# Lecture Notes: Mutating a Minibinder against Glutathione Peroxidase

The target is glutathione peroxidase from *Corynebacterium*, possibly one domain of it.

Target sequence: MTDNIRNIPLTLNDGTETTLNEIAGDNAVLLVNTASQCGLTPQYEGLQNLQDTYGQRGLTVVGAPCNQFKGQEPGSDEEIRDFVCTRFNATFPLLSKLEVNGPGAHPLYKELTKVADSAGEAGDVAWNFEKFLITPSGAVAARIRPRTEPQEPEVTAAIDATLATS

Starting binder, a 69-residue minibinder: MEISDLISEEEFKSKPKEELRRIFYTRVYRKFMKNLDDELDGEKMSVITPLLDYNLELFDKVYDKEKNQ

The predicted pose of the binder on its target:
């Protein structure tokens, strides 16, 4: 396990090599694996609303497109970026498409999936739009399962708590 | 599906076109998917996506024709 998951190498949707620390600075990160063709895809609206509400208070939302759940993210990085920008006006960063489960899982997700949710369950990402709230120090403050909408009290309370201790 | 069913008169008057457009798309998407399994494979979803996009074209035409923006 690395000393800080925020330093694990990442690739942005435009091919830029980076890390969560470089993307988010001192901000907490809400990391969400995403898809363009899912019944949950409208959660992009709530994610952007979180970015709008909390951005100036120290939150950065980051999307991680993933095609592992029923092939619901088949497009290229360019097609994904265009879709998310034009349909949802997302201003938060997107990563290059990656895997979250299995032998090819991105190293970031191999670490994240060791963390339990509020019910004490760790393990594989369950579906599109699973959420990990990562503190500025690199701790995982919350793991929130796919069907919990971004603006539900569970999510906003976790964000509020995380930002209050920063 | 009518714009007035998904966008209130208050919203229509108080928000910029681009914001209304995104709100409309999201609400159409949610309404369309409420009777469908969100676990449909991407191949089947790619057949559905053009139907959702057609609703955005309708939004643009109605907005341009009738509204204050």
């Amino acid at each position: 396990m690395t000393d800080n998951i925020r330093n694990i190498p990442l690739t942005l949707n435009d091919g830029t090599e980076t890390t969560l620390n470089e993307i988010a600075g001192d901000n907490a990160v809400l990391l969400v694996n995403t898809a363009s063709q899912c019944g949950l895809t409208p959660q992009y609206e709530g994610l952007q609303n979180l970015q709008d509400t909390y951005g100036q208070r120290g939150l950065t939302v980051v999307g991680a497109p993933c095609n592992q759940f029923k092939g619901q993210e088949p497009g290229s990085d360019e097609e994904i970026r265009d879709f998310v920008c034009t349909r949802f006006n997302a201003t938060f960063p997107l990563l290059s498409k990656l895997e979250v489960n299995g032998p090819g899982a991105h190293p970031l997700y191999k670490e994240l999936t060791k963390v339990a949710d509020s019910a004490g369950e760790a393990g594989d990402v369950a579906w599109n739009f699973e959420k990990f709230l990562i503190t500025p120090s690199g701790a995982v403050a919350a793991r929130i399962r796919p069907r919990t909408e971004p603006q539900e009290p569970e999510v906003t309370a976790a964000i509020d708590a995380t930002l209050a201790t920063s | 599906m009518e714009i007035s069913d998904l966008i209130s008169e208050e919203e229509f008057k108080s928000k910029p076109k681009e914001e209304l457009r995104r709100i409309f798309y999201t609400r159409v998407y949610r309404k369309f998917m409420k009777n469908l399994d969100d676990e449909l494979d991407g191949e089947k979803m790619s057949v559905i996506t053009p139907l959702l996009d057609y609703n955005l074209e309708l939004f643009d035409k109605v907005y341009d024709k009738e509204k204050n923006q």

The structures here are computed models, and the rankings come from predicted interface scores, not from measured affinities.

## Round 1: E39R and D41N

E39R and D41N, both in a binder loop, ranked worse than the starting design, which remained the baseline. Binder Glu39 had rested against target Trp127, and binder Asp41 had lightly met target Lys70. The model no longer placed either new side chain reliably. One likely factor is charge: D41N removed a negative group near a positive lysine. The two mutations came together, so neither can be blamed alone.

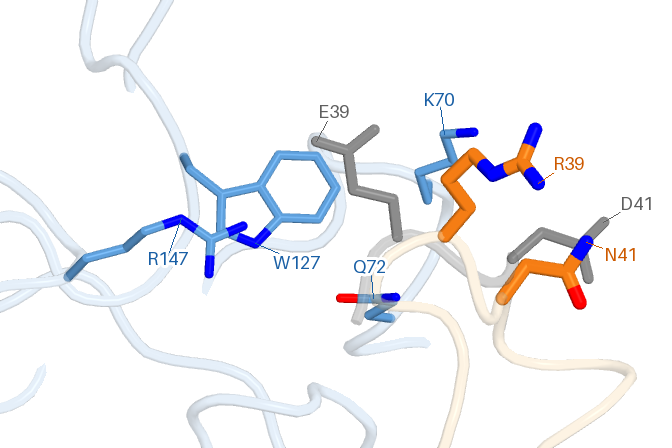
Close-up of E39R and D41N, with the old side chains in gray, the new ones in orange and target residues Lys70, Gln72, Trp127 and Arg147 in blue. Dashes in these pictures mark polar contacts in a single prediction; the description keeps to bonds found in a majority of the models.

## Round 2: Y29L and L52A

Y29L in helix 2 and L52A in helix 3 together ranked better, and both were carried into the new baseline. Binder Tyr29 had hydrogen-bonded to the backbone of target Cys38 and lain against Thr41 and Pro42. Leu29 kept only the Pro42 contact, a natural match of two nonpolar groups. Residue 52 had no steady target contact before or after. The pose also shifted: binder Arg21 gained a hydrogen bond to the backbone of target Thr86, while Arg30 lost one to the backbone of Pro42. The pair's separate contributions are unknown.

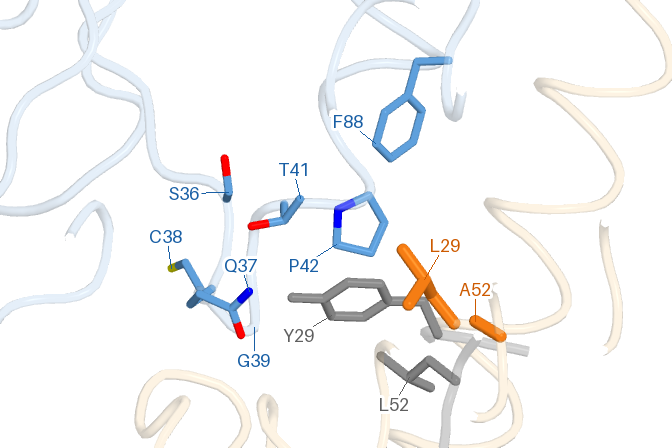
Close-up of Y29L and L52A, with target residues Ser36, Gln37, Cys38, Gly39, Thr41, Pro42 and Phe88.

## Round 3: R21K and R30H

With R21K and R30H, both in helix 2, the design was far inferior by the score, and the baseline stood. Arg21 had held the backbone of target Thr86. Arg30 had covered target Pro42 while forming a salt bridge with Glu149. Neither replacement had a dependable modelled position. Histidine is often uncharged near neutral pH, so it was probably a weaker partner for Glu149, though R21K may have contributed too.

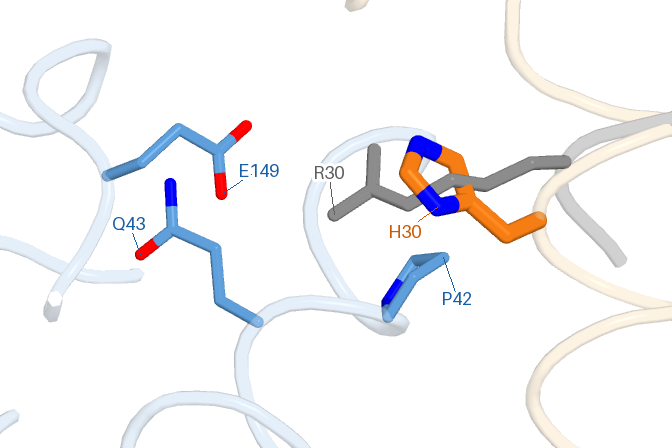
Close-up of R30H, with target residues Pro42, Gln43 and Glu149.

## Round 4: Y25S and R30K

Y25S and R30K, again in helix 2, were predicted to weaken binding by a large margin, so the baseline was unchanged. Binder Tyr25 had lain against target Phe83, Arg87 and Phe88. Serine is small and has no aromatic ring, which likely cost much of that contact. Lysine at 30 kept the positive charge that faced target Glu149, yet the model still lost confidence in the interface. Which mutation did more harm remains open.

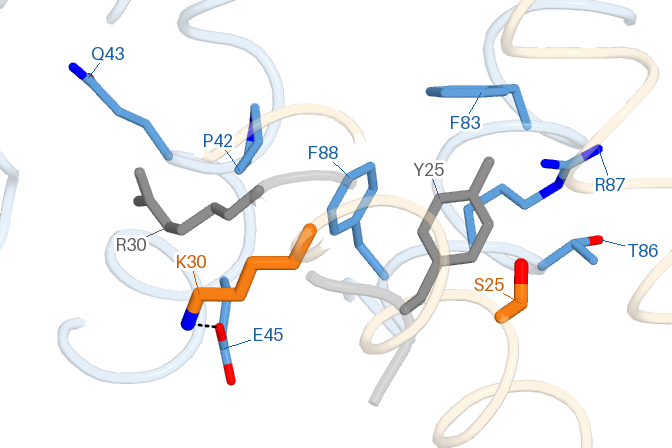
Close-up of R30K and Y25S, with target residues Pro42, Gln43, Glu45, Phe83, Thr86, Arg87 and Phe88.

## Round 5: L29M and M33V

L29M and M33V, neighbors on helix 2, ranked worse, and Leu29 and Met33 stayed in the baseline. Here the interface could still be read. Met29 only brushed target Pro42, where Leu29 had sat firmly. Val33 kept its contact with target Gly39 but lost Pro42, plausibly because valine is shorter than methionine. Binder Glu39 gained a salt bridge with target Arg147, while Arg22 lost a hydrogen bond to the backbone of Asn89.

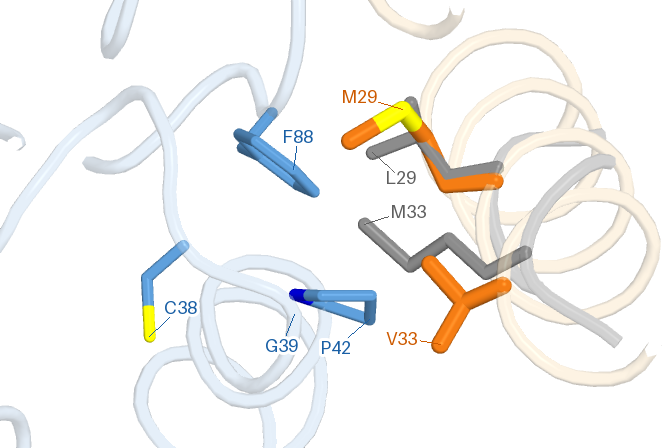
Close-up of M33V and L29M, with target residues Cys38, Gly39, Pro42 and Phe88.

## Round 6: T26N and L56V

T26N in helix 2 and L56V in helix 3 ranked far worse together; the baseline held. Binder Thr26 had nestled against target Pro42 and Glu45, and binder Leu56 against Arg87. Both contacts became unreliable in the model. Asparagine replaces threonine's methyl group with a more polar amide, perhaps a poorer neighbor for proline, but the pair leaves the cause unresolved.

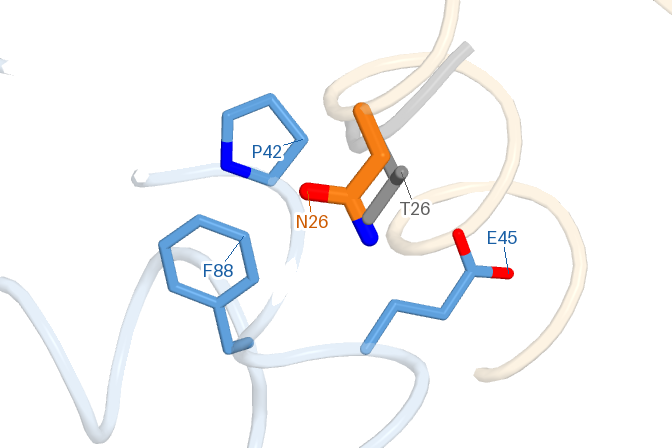
Close-up of T26N, with target residues Pro42, Glu45 and Phe88.

## Round 7: R22S and L40Y

R22S in helix 2 and L40Y in the loop left the design far inferior by the score, and neither was kept. Binder Arg22 had been very busy: it lay against target Glu45, Gln48 and Phe88, formed a salt bridge with Asp52, and hydrogen-bonded to the backbone of Phe88 and Asn89. Serine is short and uncharged, so it could not replace that salt bridge. Binder Leu40 had touched the target's own Leu40, Trp127 and Arg147; the effect of tyrosine there cannot be separated out.

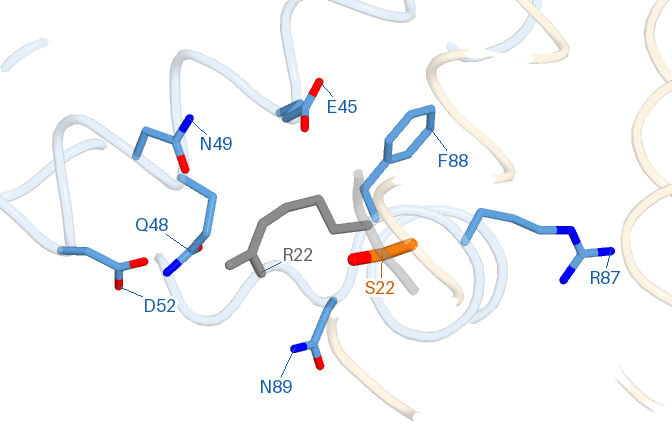
Close-up of R22S, with target residues Glu45, Gln48, Asn49, Asp52, Arg87, Phe88 and Asn89.

## Round 8: I23L, M33F, E39L and D53E

I23L, M33F, E39L and D53E were together predicted to weaken binding greatly, and the baseline survived. Ile23 and Glu39 had made only light contacts, with target Glu45 and with Gly39 and Leu40 respectively. Met33 had covered target Gly39 and Pro42, and Asp53 in helix 3 had paired with Arg87. Glutamate kept the charge at 53, so a lost charge there does not explain the result. The bulkier, stiffer phenylalanine may have fitted poorly, but four changes at once permit no firm assignment.

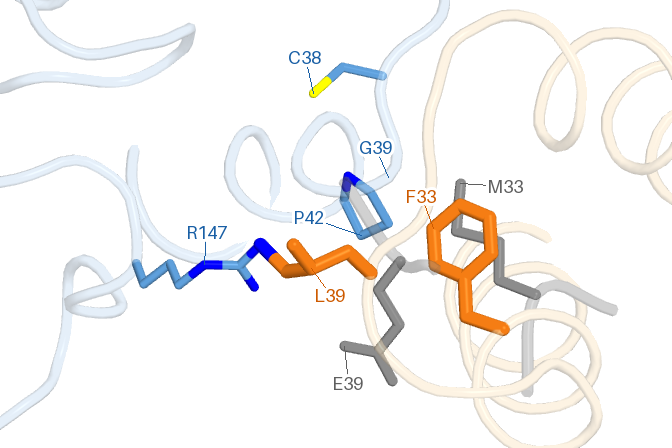
Close-up of M33F and E39L, with target residues Cys38, Gly39, Pro42 and Arg147.

## Round 9: L40Y and D53Q

L40Y returned, now beside D53Q, and the pair ranked far worse than the baseline, which did not change. Neither the contacts of binder Leu40 with target Leu40, Trp127 and Arg147 nor the salt bridge from Asp53 to Arg87 could be recovered with confidence. Glutamine is neutral, so it could not form that salt bridge. L40Y had now lost twice, each time with another contact residue also altered.

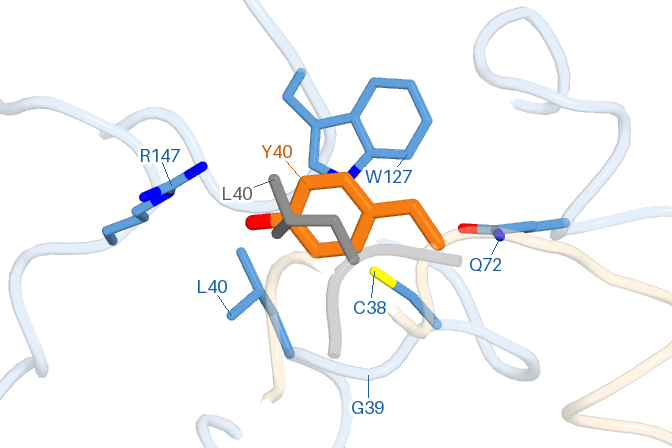
Close-up of L40Y, with target residues Cys38, Gly39, Leu40, Gln72, Trp127 and Arg147.

## Round 10: R22E, T26V, G42A and S46A

The set R22E, T26V, G42A and S46A proved far inferior by the score, so the baseline was retained. R22E reversed the charge of a residue that had faced target Glu45 and Asp52, and repulsion between like charges is a reasonable suspect. Thr26 had rested on Pro42 and Glu45, Gly42 had lightly met Gln37 and Gln72, and Ser46 had no steady contact. The other three mutations cannot be judged from this result.

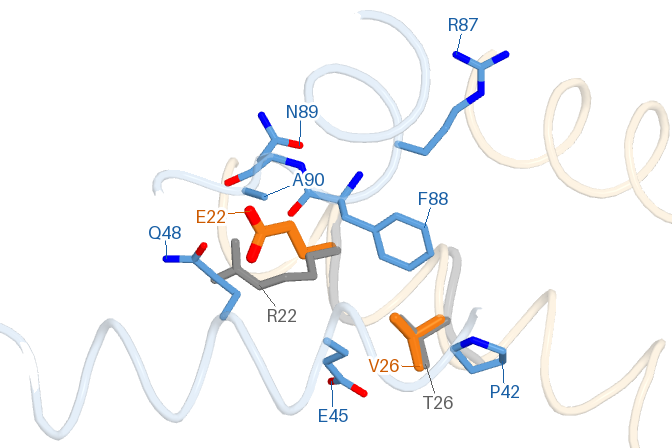
Close-up of R22E and T26V, laid onto the earlier design's pose, with target residues Pro42, Glu45, Gln48, Arg87, Phe88, Asn89 and Ala90.

## Round 11: D53F and L56M

D53F and L56M, both in helix 3, ranked far worse, leaving the baseline in place. Both original residues had met the same target side chain, Arg87: Asp53 through a salt bridge, Leu56 through nonpolar contact. Phenylalanine has no charge to offer the arginine, a probable part of the loss. L56M kept a nonpolar side chain, and its own effect is unknown.

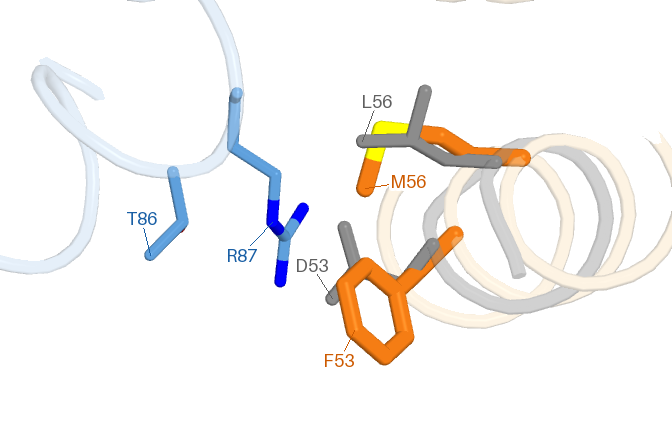
Close-up of L56M and D53F, with target residues Thr86 and Arg87.

## Round 12: G42A and D53N

G42A and D53N were predicted to weaken binding severely, and the baseline was kept. Asparagine is close to aspartate in size but neutral, so losing the salt bridge with target Arg87 is a sensible explanation. Gly42 had only grazed target Gln37 and Gln72, and the added methyl group's share in the result is uncertain.

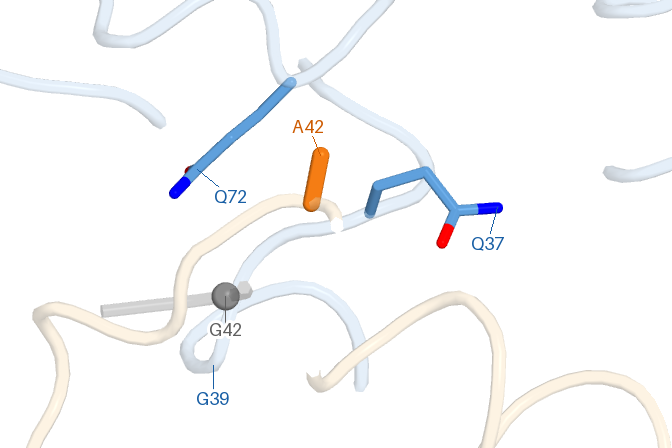
Close-up of G42A, laid onto the earlier design's pose, with target residues Gln37, Gly39 and Gln72.

## Round 13: R21Q, R22H, I23V and L29Y

R21Q, R22H, I23V and L29Y, all in helix 2, ranked far worse as a group; none entered the baseline. L29Y restored the starting design's tyrosine. The mutations touched residues that had met target Thr86, the Glu45 to Asn89 surface, Glu45 and Pro42 respectively. Histidine is smaller than arginine and less reliably charged, so it was probably a weaker partner for Asp52. The group does not show whether Tyr29 was itself harmful.

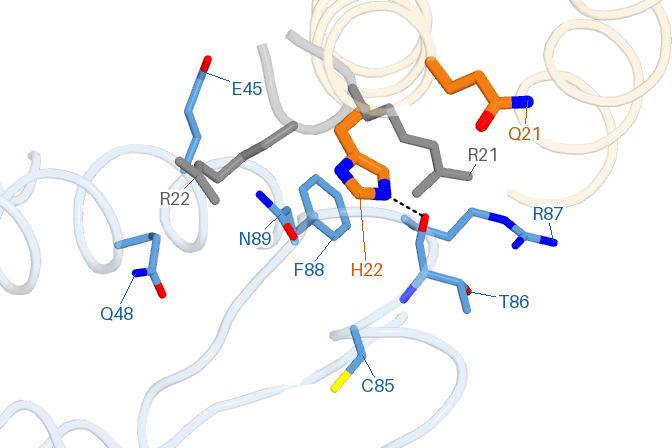
Close-up of R22H and R21Q, with target residues Glu45, Gln48, Cys85, Thr86, Arg87, Phe88 and Asn89.

## Round 14: I23M and F32L

I23M and F32L, also in helix 2, ranked better, and both joined the baseline. The contacts do not explain why. Residue 23 touched target Glu45 only lightly before and after, residue 32 had no steady contact either way, and binder Tyr25 even lost its contact with Phe83.

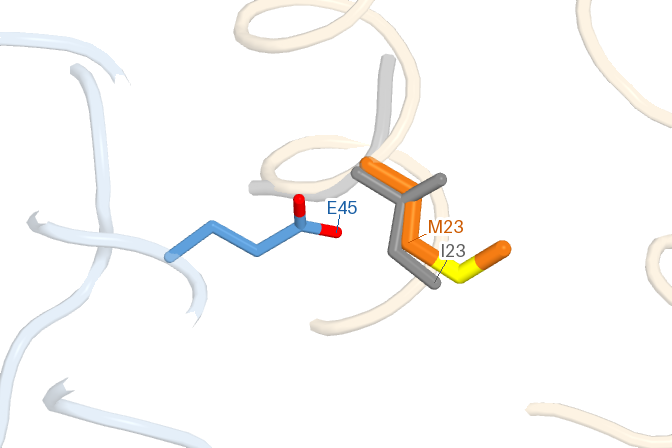
Close-up of I23M, with target residue Glu45.

## Round 15: K13E, D38E, E39Q and T49I

K13E, D38E, E39Q and T49I made a design superior by the score, and all four were carried forward. Thr49 in helix 3 had only skimmed target Phe83; Ile49 settled against Gln37, perhaps helped by its larger nonpolar surface. In the loop, D38E gave up a salt bridge with target Arg147, and residues 38 and 39 now lightly met Gly39. Residue 13 had no steady contact. Binder Arg21 gained a hydrogen bond to Asn89. The gain belongs to the set, not to any one member.

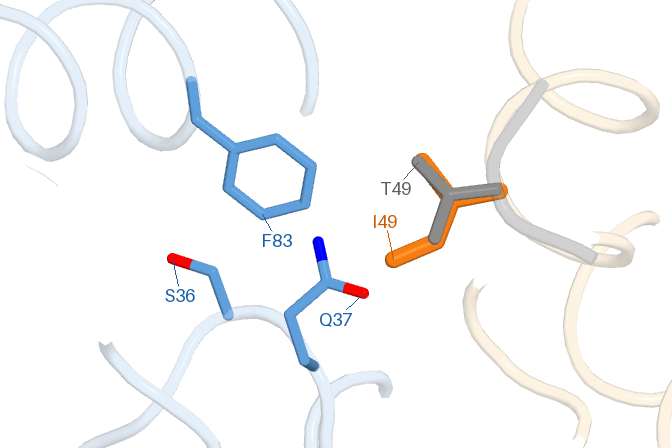
Close-up of T49I, with target residues Ser36, Gln37 and Phe83.

## Round 16: R22Q, T26E, L40F and D41Y

R22Q, T26E, L40F and D41Y together ranked far worse, and the baseline was not replaced. Arg22 had again paired with target Asp52, a role neutral glutamine could not fill, and T26E placed a negative charge near target Glu45. Leu40 had met target Leu40 and Arg147. Asp41 had bonded to Gln72 through its backbone, so its side chain was not the direct partner. The individual effects remain entangled.

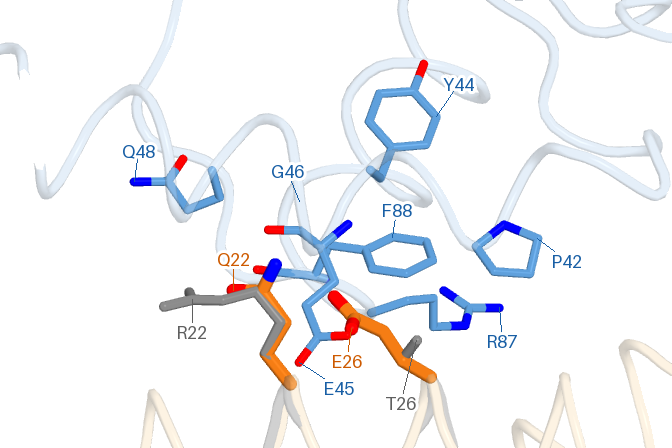
Close-up of R22Q and T26E, laid onto the earlier design's pose, with target residues Pro42, Tyr44, Glu45, Gly46, Gln48, Arg87 and Phe88.

## The resulting design

The overall best was the design from Round 15, carrying Y29L, L52A, I23M, F32L, K13E, D38E, E39Q and T49I. It ranked far better than the starting design.

Final binder sequence: MEISDLISEEEFESKPKEELRRMFYTRVLRKLMKNLDEQLDGEKMSVIIPLADYNLELFDKVYDKEKNQ

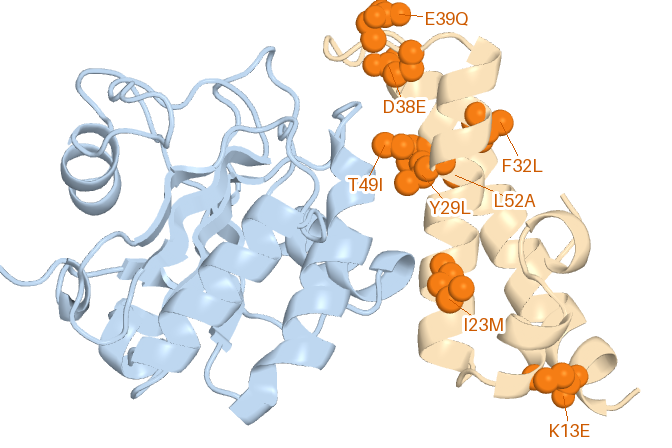
The whole final complex, with the target in pale blue, the binder in pale orange and the side chains that differ from the start as orange spheres.

## What this target wants from a binder

The predictions favor a helix 2 that presents arginine at 22, facing target Glu45, Asp52 and the backbone of Phe88. Serine, glutamate, histidine and glutamine there all fell far behind, though always with companion mutations. Arginine also looks preferable at 21, near Thr86 and Asn89, and at 30, near Pro42 and Glu149; even lysine accompanied large losses at both.

Between these charges, the predictions favor aromatic Tyr25 against Arg87 and Phe88, compact Thr26 beside Pro42 and Glu45, and nonpolar Leu29 and Met33 around Pro42. In helix 3, aspartate at 53 suits Arg87: neutral replacements lost heavily, and so did glutamate, within a larger set. Leu56 supports the same arginine, and Ile49 appears useful against Gln37.

In the loop, the predictions favor keeping Leu40, Asp41 and Gly42, while 38 and 39 tolerated D38E with E39Q. What to avoid, on this evidence, is negative charge near Glu45 and Asp52, loss of the charge facing Arg87, and trimming of the side chains around Pro42. Because every round combined mutations, these are working preferences, best tested one position at a time.